The target is a winged helix-turn-helix transcriptional regulator from an Acidimicrobiaceae bacterium.

Target sequence: MLFWTSAPRRCVPIASEAASQVQVDRTNSLILLLHNLARRLKPTPGGGPKLPSGTRVAPRHIEILIHLVNAREMSVSDIANRLGVNLATASLSVTQLANIGIVERKEDPEDHRRTIVSIAEPYLKIASEINAEKVMPMRRALGEMGEEKSDLLLELLVELEQKVKQQPEFRDEPSGEVAV

Starting minibinder sequence: SLTERERAVMGHLALYDKMMDEEAFTEEELQTVERVLADMPEAQEVLAELREYYEEVQRAKAQ

Every structure and binding outcome here is a computational prediction, and none comes from an assay.

## Position 43

Would mutating the binder's alanine 43 to isoleucine change how it binds the target? Yes, it is predicted to bind far more weakly. Ala43, in helix 3, rests against the target's Leu32, and with isoleucine there is no reliable bound arrangement. A branched side chain probably needs more room than this spot offers. The starting design remains the parent, the best so far and the basis for new mutations.

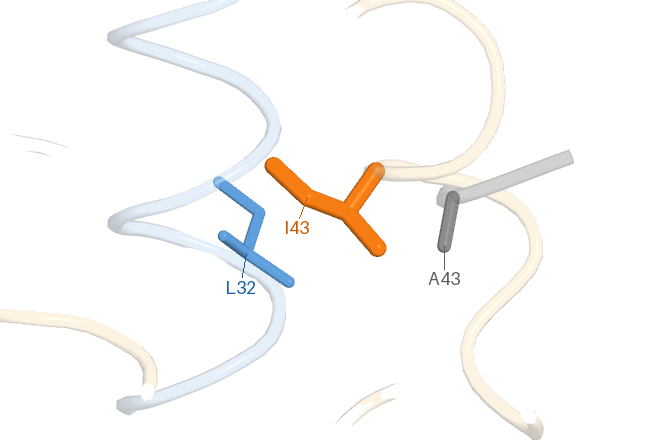
Alanine 43 to isoleucine beside target Leu32, with the old side chain gray, the new one orange and the target blue. Each close-up shows one of several predicted models, with close polar atoms joined by dashes; a bond that most other predictions lack is treated as absent in the text.

## Positions 43 and 49

Is a design with alanine 43 to methionine and glutamate 49 to glutamine worse at binding than the parent? Yes, it is predicted to be much worse, and its placement is uncertain. Methionine may crowd the target's Leu32, while glutamine lacks the charge behind Glu49's salt bridge to target Arg39. Either could be responsible, and neither is kept.

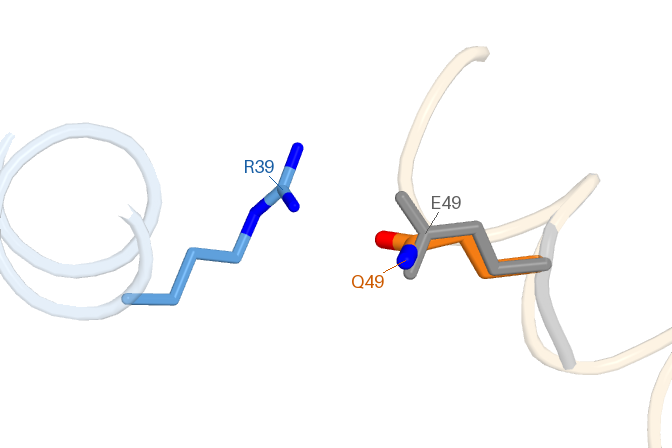
Glutamate 49 to glutamine, overlaid on the parent's pose, with target Arg39.

## Positions 43 and 45

If a design with alanine 43 to phenylalanine and glutamate 45 to tyrosine were built, would it beat the parent? Probably not; it is expected to fall far short, with no dependable fit, and is dropped. Tyrosine cannot replace Glu45's salt bridges to the target's Arg39 and Arg40. All three larger residues at binder position 43 accompany large losses, suggesting a tight space, though only isoleucine is tested alone.

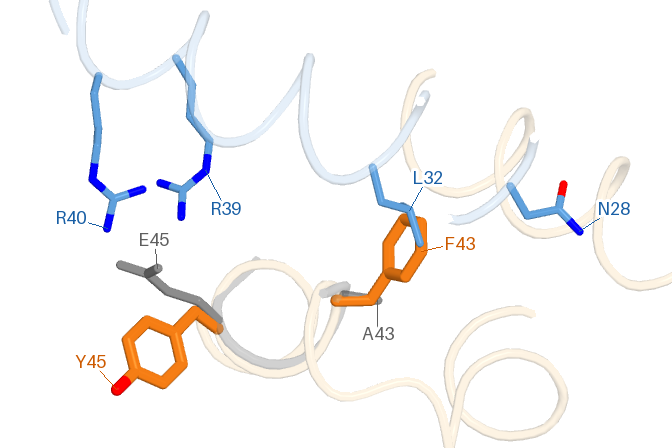
Alanine 43 to phenylalanine and glutamate 45 to tyrosine, overlaid on the parent's pose, with target Asn28, Leu32, Arg39 and Arg40.

## Position 20

What is the predicted effect of methionine 20 to tyrosine on binding? Positive. Met20, in helix 1, lies against the target's loop residues Thr44 and Pro45. Tyrosine spreads across target Lys42, Pro43, Pro45 and Pro59 and hydrogen-bonds to Glu63. Aromatic rings sit well against prolines, and the hydroxyl offers a bond that methionine cannot, which plausibly explains the gain. Although the binder's Glu45 stops packing against target Arg39, their salt bridge survives. This design becomes the parent.

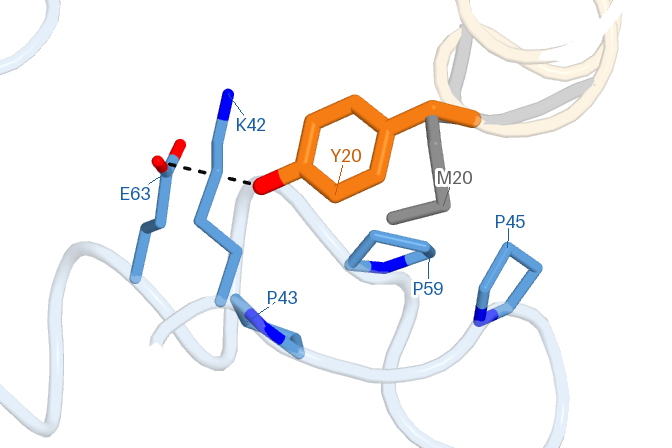
Methionine 20 to tyrosine, the earlier binder overlaid on the new pose, with target Lys42, Pro43, Pro45, Pro59 and Glu63.

## Positions 9 and 19

Does a design with valine 9 to tyrosine and methionine 19 to glutamate retain, exceed or fall short of the parent's binding? It falls far short in the prediction, with no convincing complex, and is discarded. In the parent, Val9 nestles among the target's Asn28, Ile31 and Leu32, and Met19 leans on target Pro45. Tyrosine may be too bulky for the first site, or glutamate too polar for the second.

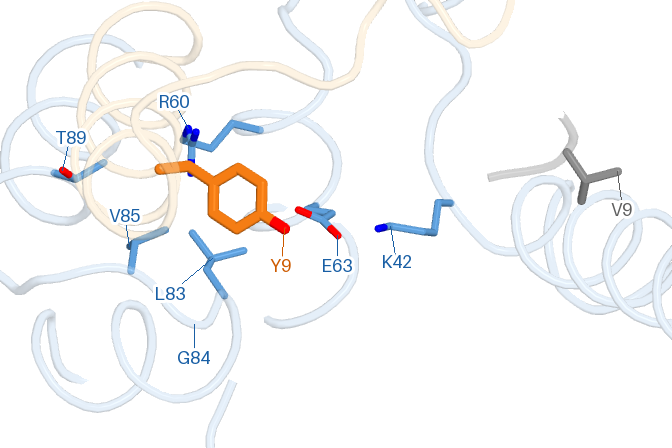
Valine 9 to tyrosine, overlaid on the parent's pose, with target Lys42, Arg60, Glu63, Leu83, Gly84, Val85 and Thr89.

## Positions 6 and 45

Would glutamate 6 to arginine with glutamate 45 to aspartate make any difference to binding? Yes, computed binding is weaker, so the parent stands. Glu6 sits against the target's Val24, whereas Arg6 only grazes target Asn28. Asp45 keeps its charge but merely brushes the target's Arg39 and Arg40, probably because it is a carbon too short for the salt bridges. Either loss could matter.

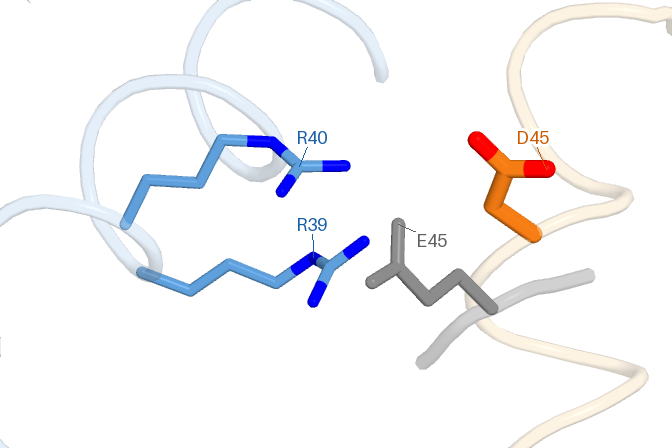
Glutamate 45 to aspartate, with target Arg39 and Arg40.

## Positions 5 and 12

Is a design with arginine 5 to serine and histidine 12 to tyrosine worse at binding than the parent? No, it is predicted to be better. Arg5 hardly meets the target's Asn28, but the short Ser5 hydrogen-bonds to it. Tyr12 lies on target Leu32 as histidine did, perhaps covering it more fully, and the binder's Met40 gains contact with target Ser29. Neither mutation can be credited alone, and both pass into the new parent.

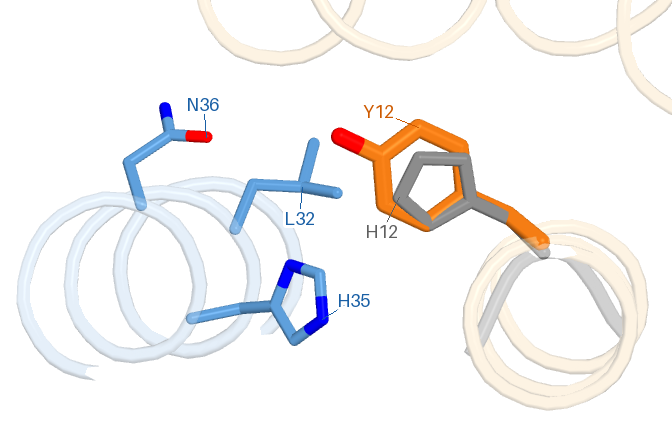
Histidine 12 to tyrosine, with target Leu32, His35 and Asn36.

## Position 22

Assuming a design with glutamate 22 to glycine were made, would it outdo the parent? Probably not; their predicted binding is about even. This binder loop position makes no lasting contact with the target as either residue, so there seems little to lose or gain. The parent keeps Glu22.

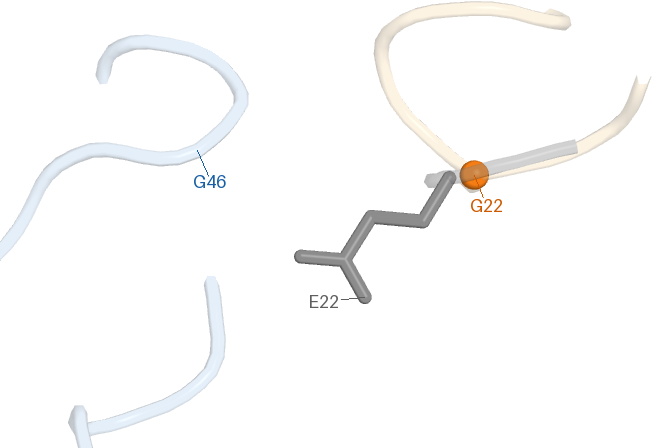
Glutamate 22 to glycine, with target Gly46.

## Positions 12 and 20

What effect do tyrosine 12 to asparagine and tyrosine 20 to phenylalanine have on predicted binding? A strongly negative one. The design finds no trustworthy position and is set aside. Small, polar asparagine is probably a poor cover for the target's Leu32, and phenylalanine lacks the hydroxyl that bonds to target Glu63. Their separate costs are unknown.

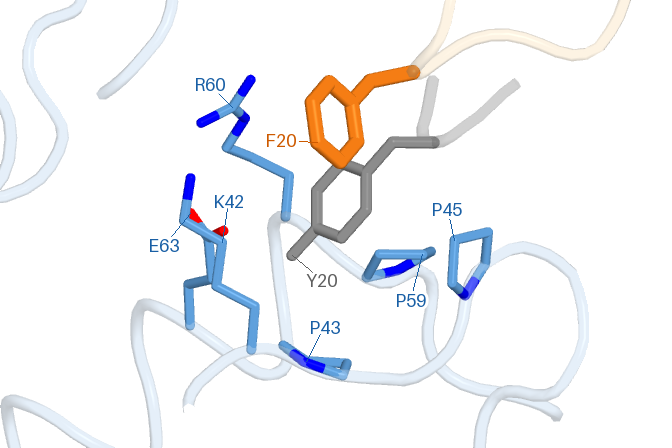
Tyrosine 20 to phenylalanine, overlaid on the parent's pose, with target Lys42, Pro43, Pro45, Pro59, Arg60 and Glu63.

## Positions 12 and 16

With tyrosine 12 to leucine and tyrosine 16 to isoleucine, does the binder match, surpass or trail the parent? It trails far behind in modelled binding, with no clear docking position. The parent's Tyr12 covers target Leu32, and its Tyr16 spans target His35, Arg39 and Pro45. Both replacements are hydrophobic, so at least one site seems to need something more, perhaps a broad, flat ring. Both tyrosines stay.

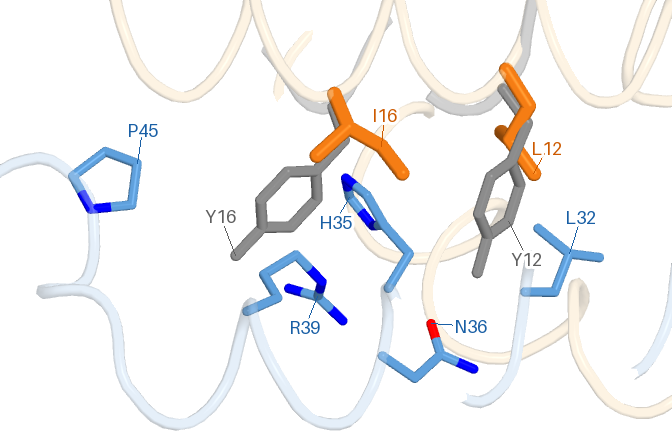
Tyrosine 12 to leucine and tyrosine 16 to isoleucine, with target Leu32, His35, Asn36, Arg39 and Pro45.

## Positions 5 and 20

Would serine 5 to arginine and tyrosine 20 to methionine leave the design binding differently from the parent? Yes, it is expected to bind more weakly. Arg5 only skims the target's Asp25 and Asn28, losing serine's hydrogen bond. Met20 holds no steady contact, and the binder's Met19 slips off target Pro45. These reversions suggest that Tyr12 alone cannot sustain the earlier gains, and neither is adopted.

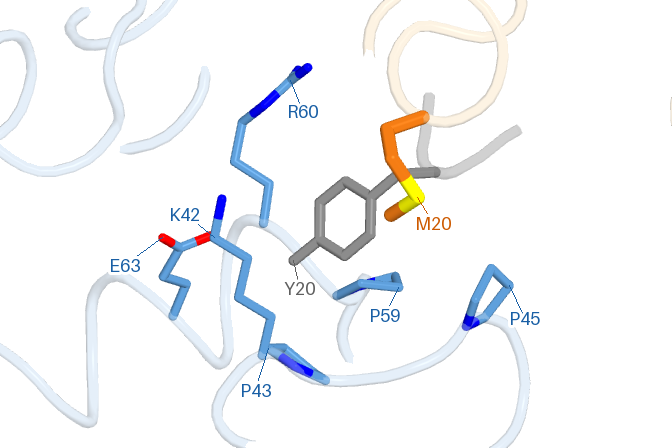
Tyrosine 20 to methionine, with target Lys42, Pro43, Pro45, Pro59, Arg60 and Glu63.

## Positions 21 and 22

Is a design with aspartate 21 to glycine and glutamate 22 to glycine a poorer binder than the parent? No, it is predicted to be far better. Asp21's salt bridge to the target's Arg60 disappears, and the glycines make only glancing contacts around target Ala58. However, the binder's Asp17 now pairs with that arginine, while Tyr20 packs against it and forms a backbone-to-backbone hydrogen bond with it, giving up packing against target Pro43 and Glu63.

Since Gly22 alone changes little, Gly21 appears decisive, possibly with its neighbor's help. Glycine may let the end of helix 1 settle closer to the target. This design becomes the parent.

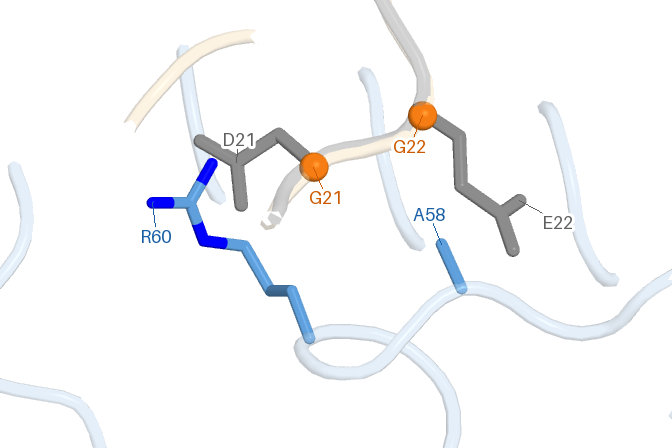
Aspartate 21 and glutamate 22 to glycine, the earlier binder overlaid on the new pose, with target Ala58 and Arg60.

## Positions 45 and 56

If built, would a design with glutamate 45 to leucine and glutamate 56 to arginine beat the parent? Probably not; its computed binding is weaker, and it is not kept. Uncharged Leu45 scarcely reaches the target's Arg39 and Arg40, while binder position 56 has no stable target contact before or after. The lost salt bridges are the likelier cause.

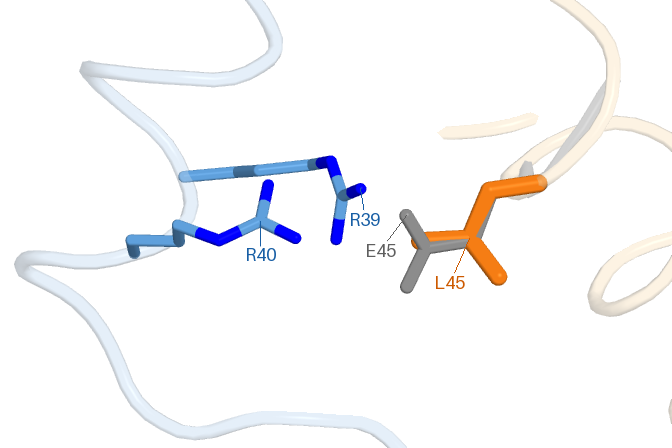
Glutamate 45 to leucine, with target Arg39 and Arg40.

## Position 16

What is the effect of tyrosine 16 to arginine on modelled binding? Sharply negative. Without the ring that lies across the target's His35, Arg39 and Pro45, the binder cannot be placed with confidence. Arginine also brings a positive charge that target Arg39 may repel. The parent keeps Tyr16.

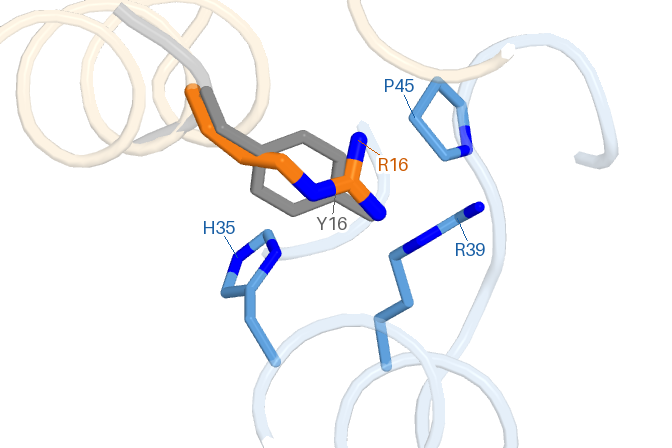
Tyrosine 16 to arginine, overlaid on the parent's pose, with target His35, Arg39 and Pro45.

## Positions 6 and 20

Does a design with glutamate 6 to aspartate and tyrosine 20 to methionine retain, exceed or fall short of the parent's binding? It is predicted to fall far short. Asp6 trades contact with the target's Val24 for a hydrogen bond to Asn28. Met20 meets target Pro45 and Pro59 but loses the hydrogen bonds to Arg60 and Glu63, and the binder's Asp17 loses its salt bridge. This fits the earlier advantage of Tyr20, though Asp6 may contribute. The parent is unchanged.

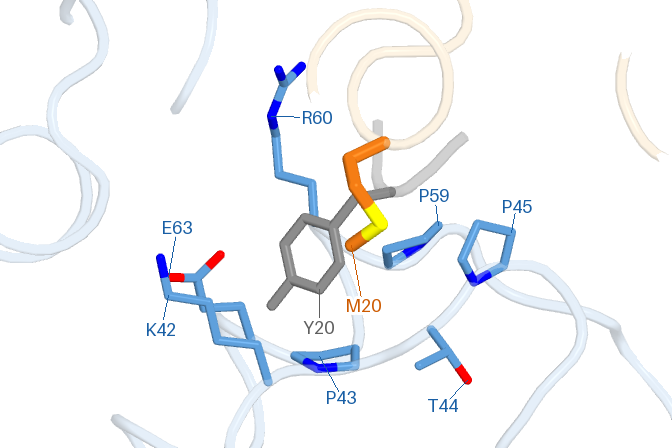
Tyrosine 20 to methionine, with target Lys42, Pro43, Thr44, Pro45, Pro59, Arg60 and Glu63.

## Position 22 again

Would glycine 22 to arginine alter binding relative to the parent? Yes, predicted binding is far weaker, so glycine stays. A faint contact with the target's Ala58 gives way to one with Arg56, and target Arg60 loses both its salt bridge to the binder's Asp17 and its backbone bond to Tyr20. Arginine may restrict the loop or be repelled by these target arginines. Glutamate and glycine are about equal beside Asp21, so any need for flexibility here may depend on Gly21.

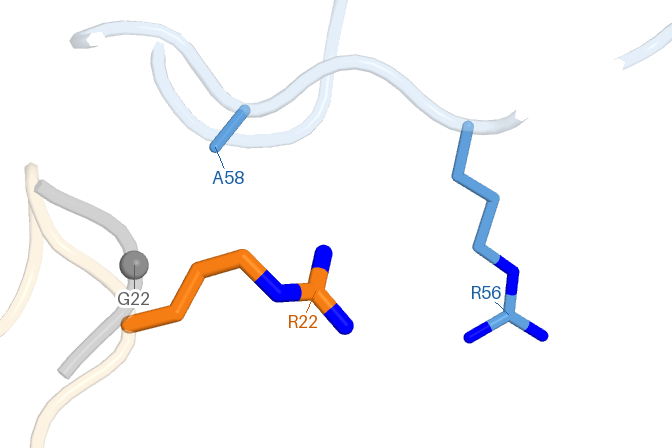
Glycine 22 to arginine, with target Arg56 and Ala58.

## What the predictions favor

The best design carries Ser5, Tyr12, Tyr20, Gly21 and Gly22, and is predicted to bind far better than the starting design, with a confidently modelled interface.

Final sequence: SLTESERAVMGYLALYDKMYGGEAFTEEELQTVERVLADMPEAQEVLAELREYYEEVQRAKAQ

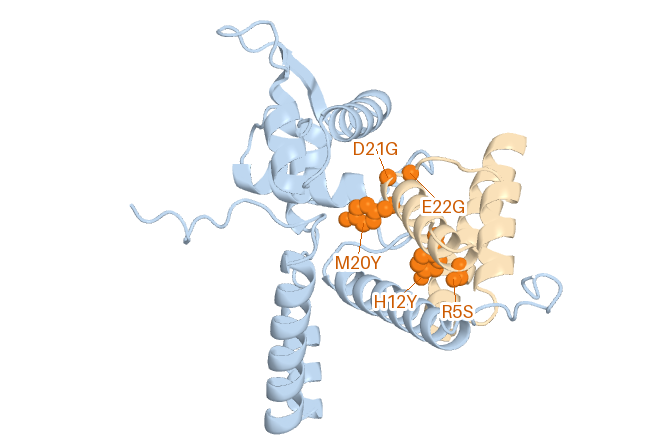
The whole final complex, with the target pale blue, the binder pale orange and side chains that differ from the start as orange spheres.

Along the binder's helix 1, the predictions favor a small hydrogen-bonding residue at 5 for target Asn28, compact valine at 9 for target Ile31, and tyrosines at 12 and 16 over target Leu32, His35 and Arg39. Support for positions 5, 9 and 12 comes only from paired mutations. At the helix's end, they favor Tyr20 bonding to target Glu63 and glycines at 21 and 22, which seem to let Asp17 and Tyr20 engage target Arg60.

The binder's Met40 and Glu42 also meet target Ser29 and Leu32, but are untested. In helix 3, the predictions favor a small alanine at 43 and glutamates at 45 and 49 facing the target's arginines. They argue against adding bulk at 43, replacing the tyrosines, shortening or neutralizing those glutamates, and putting arginine at 16 or 22.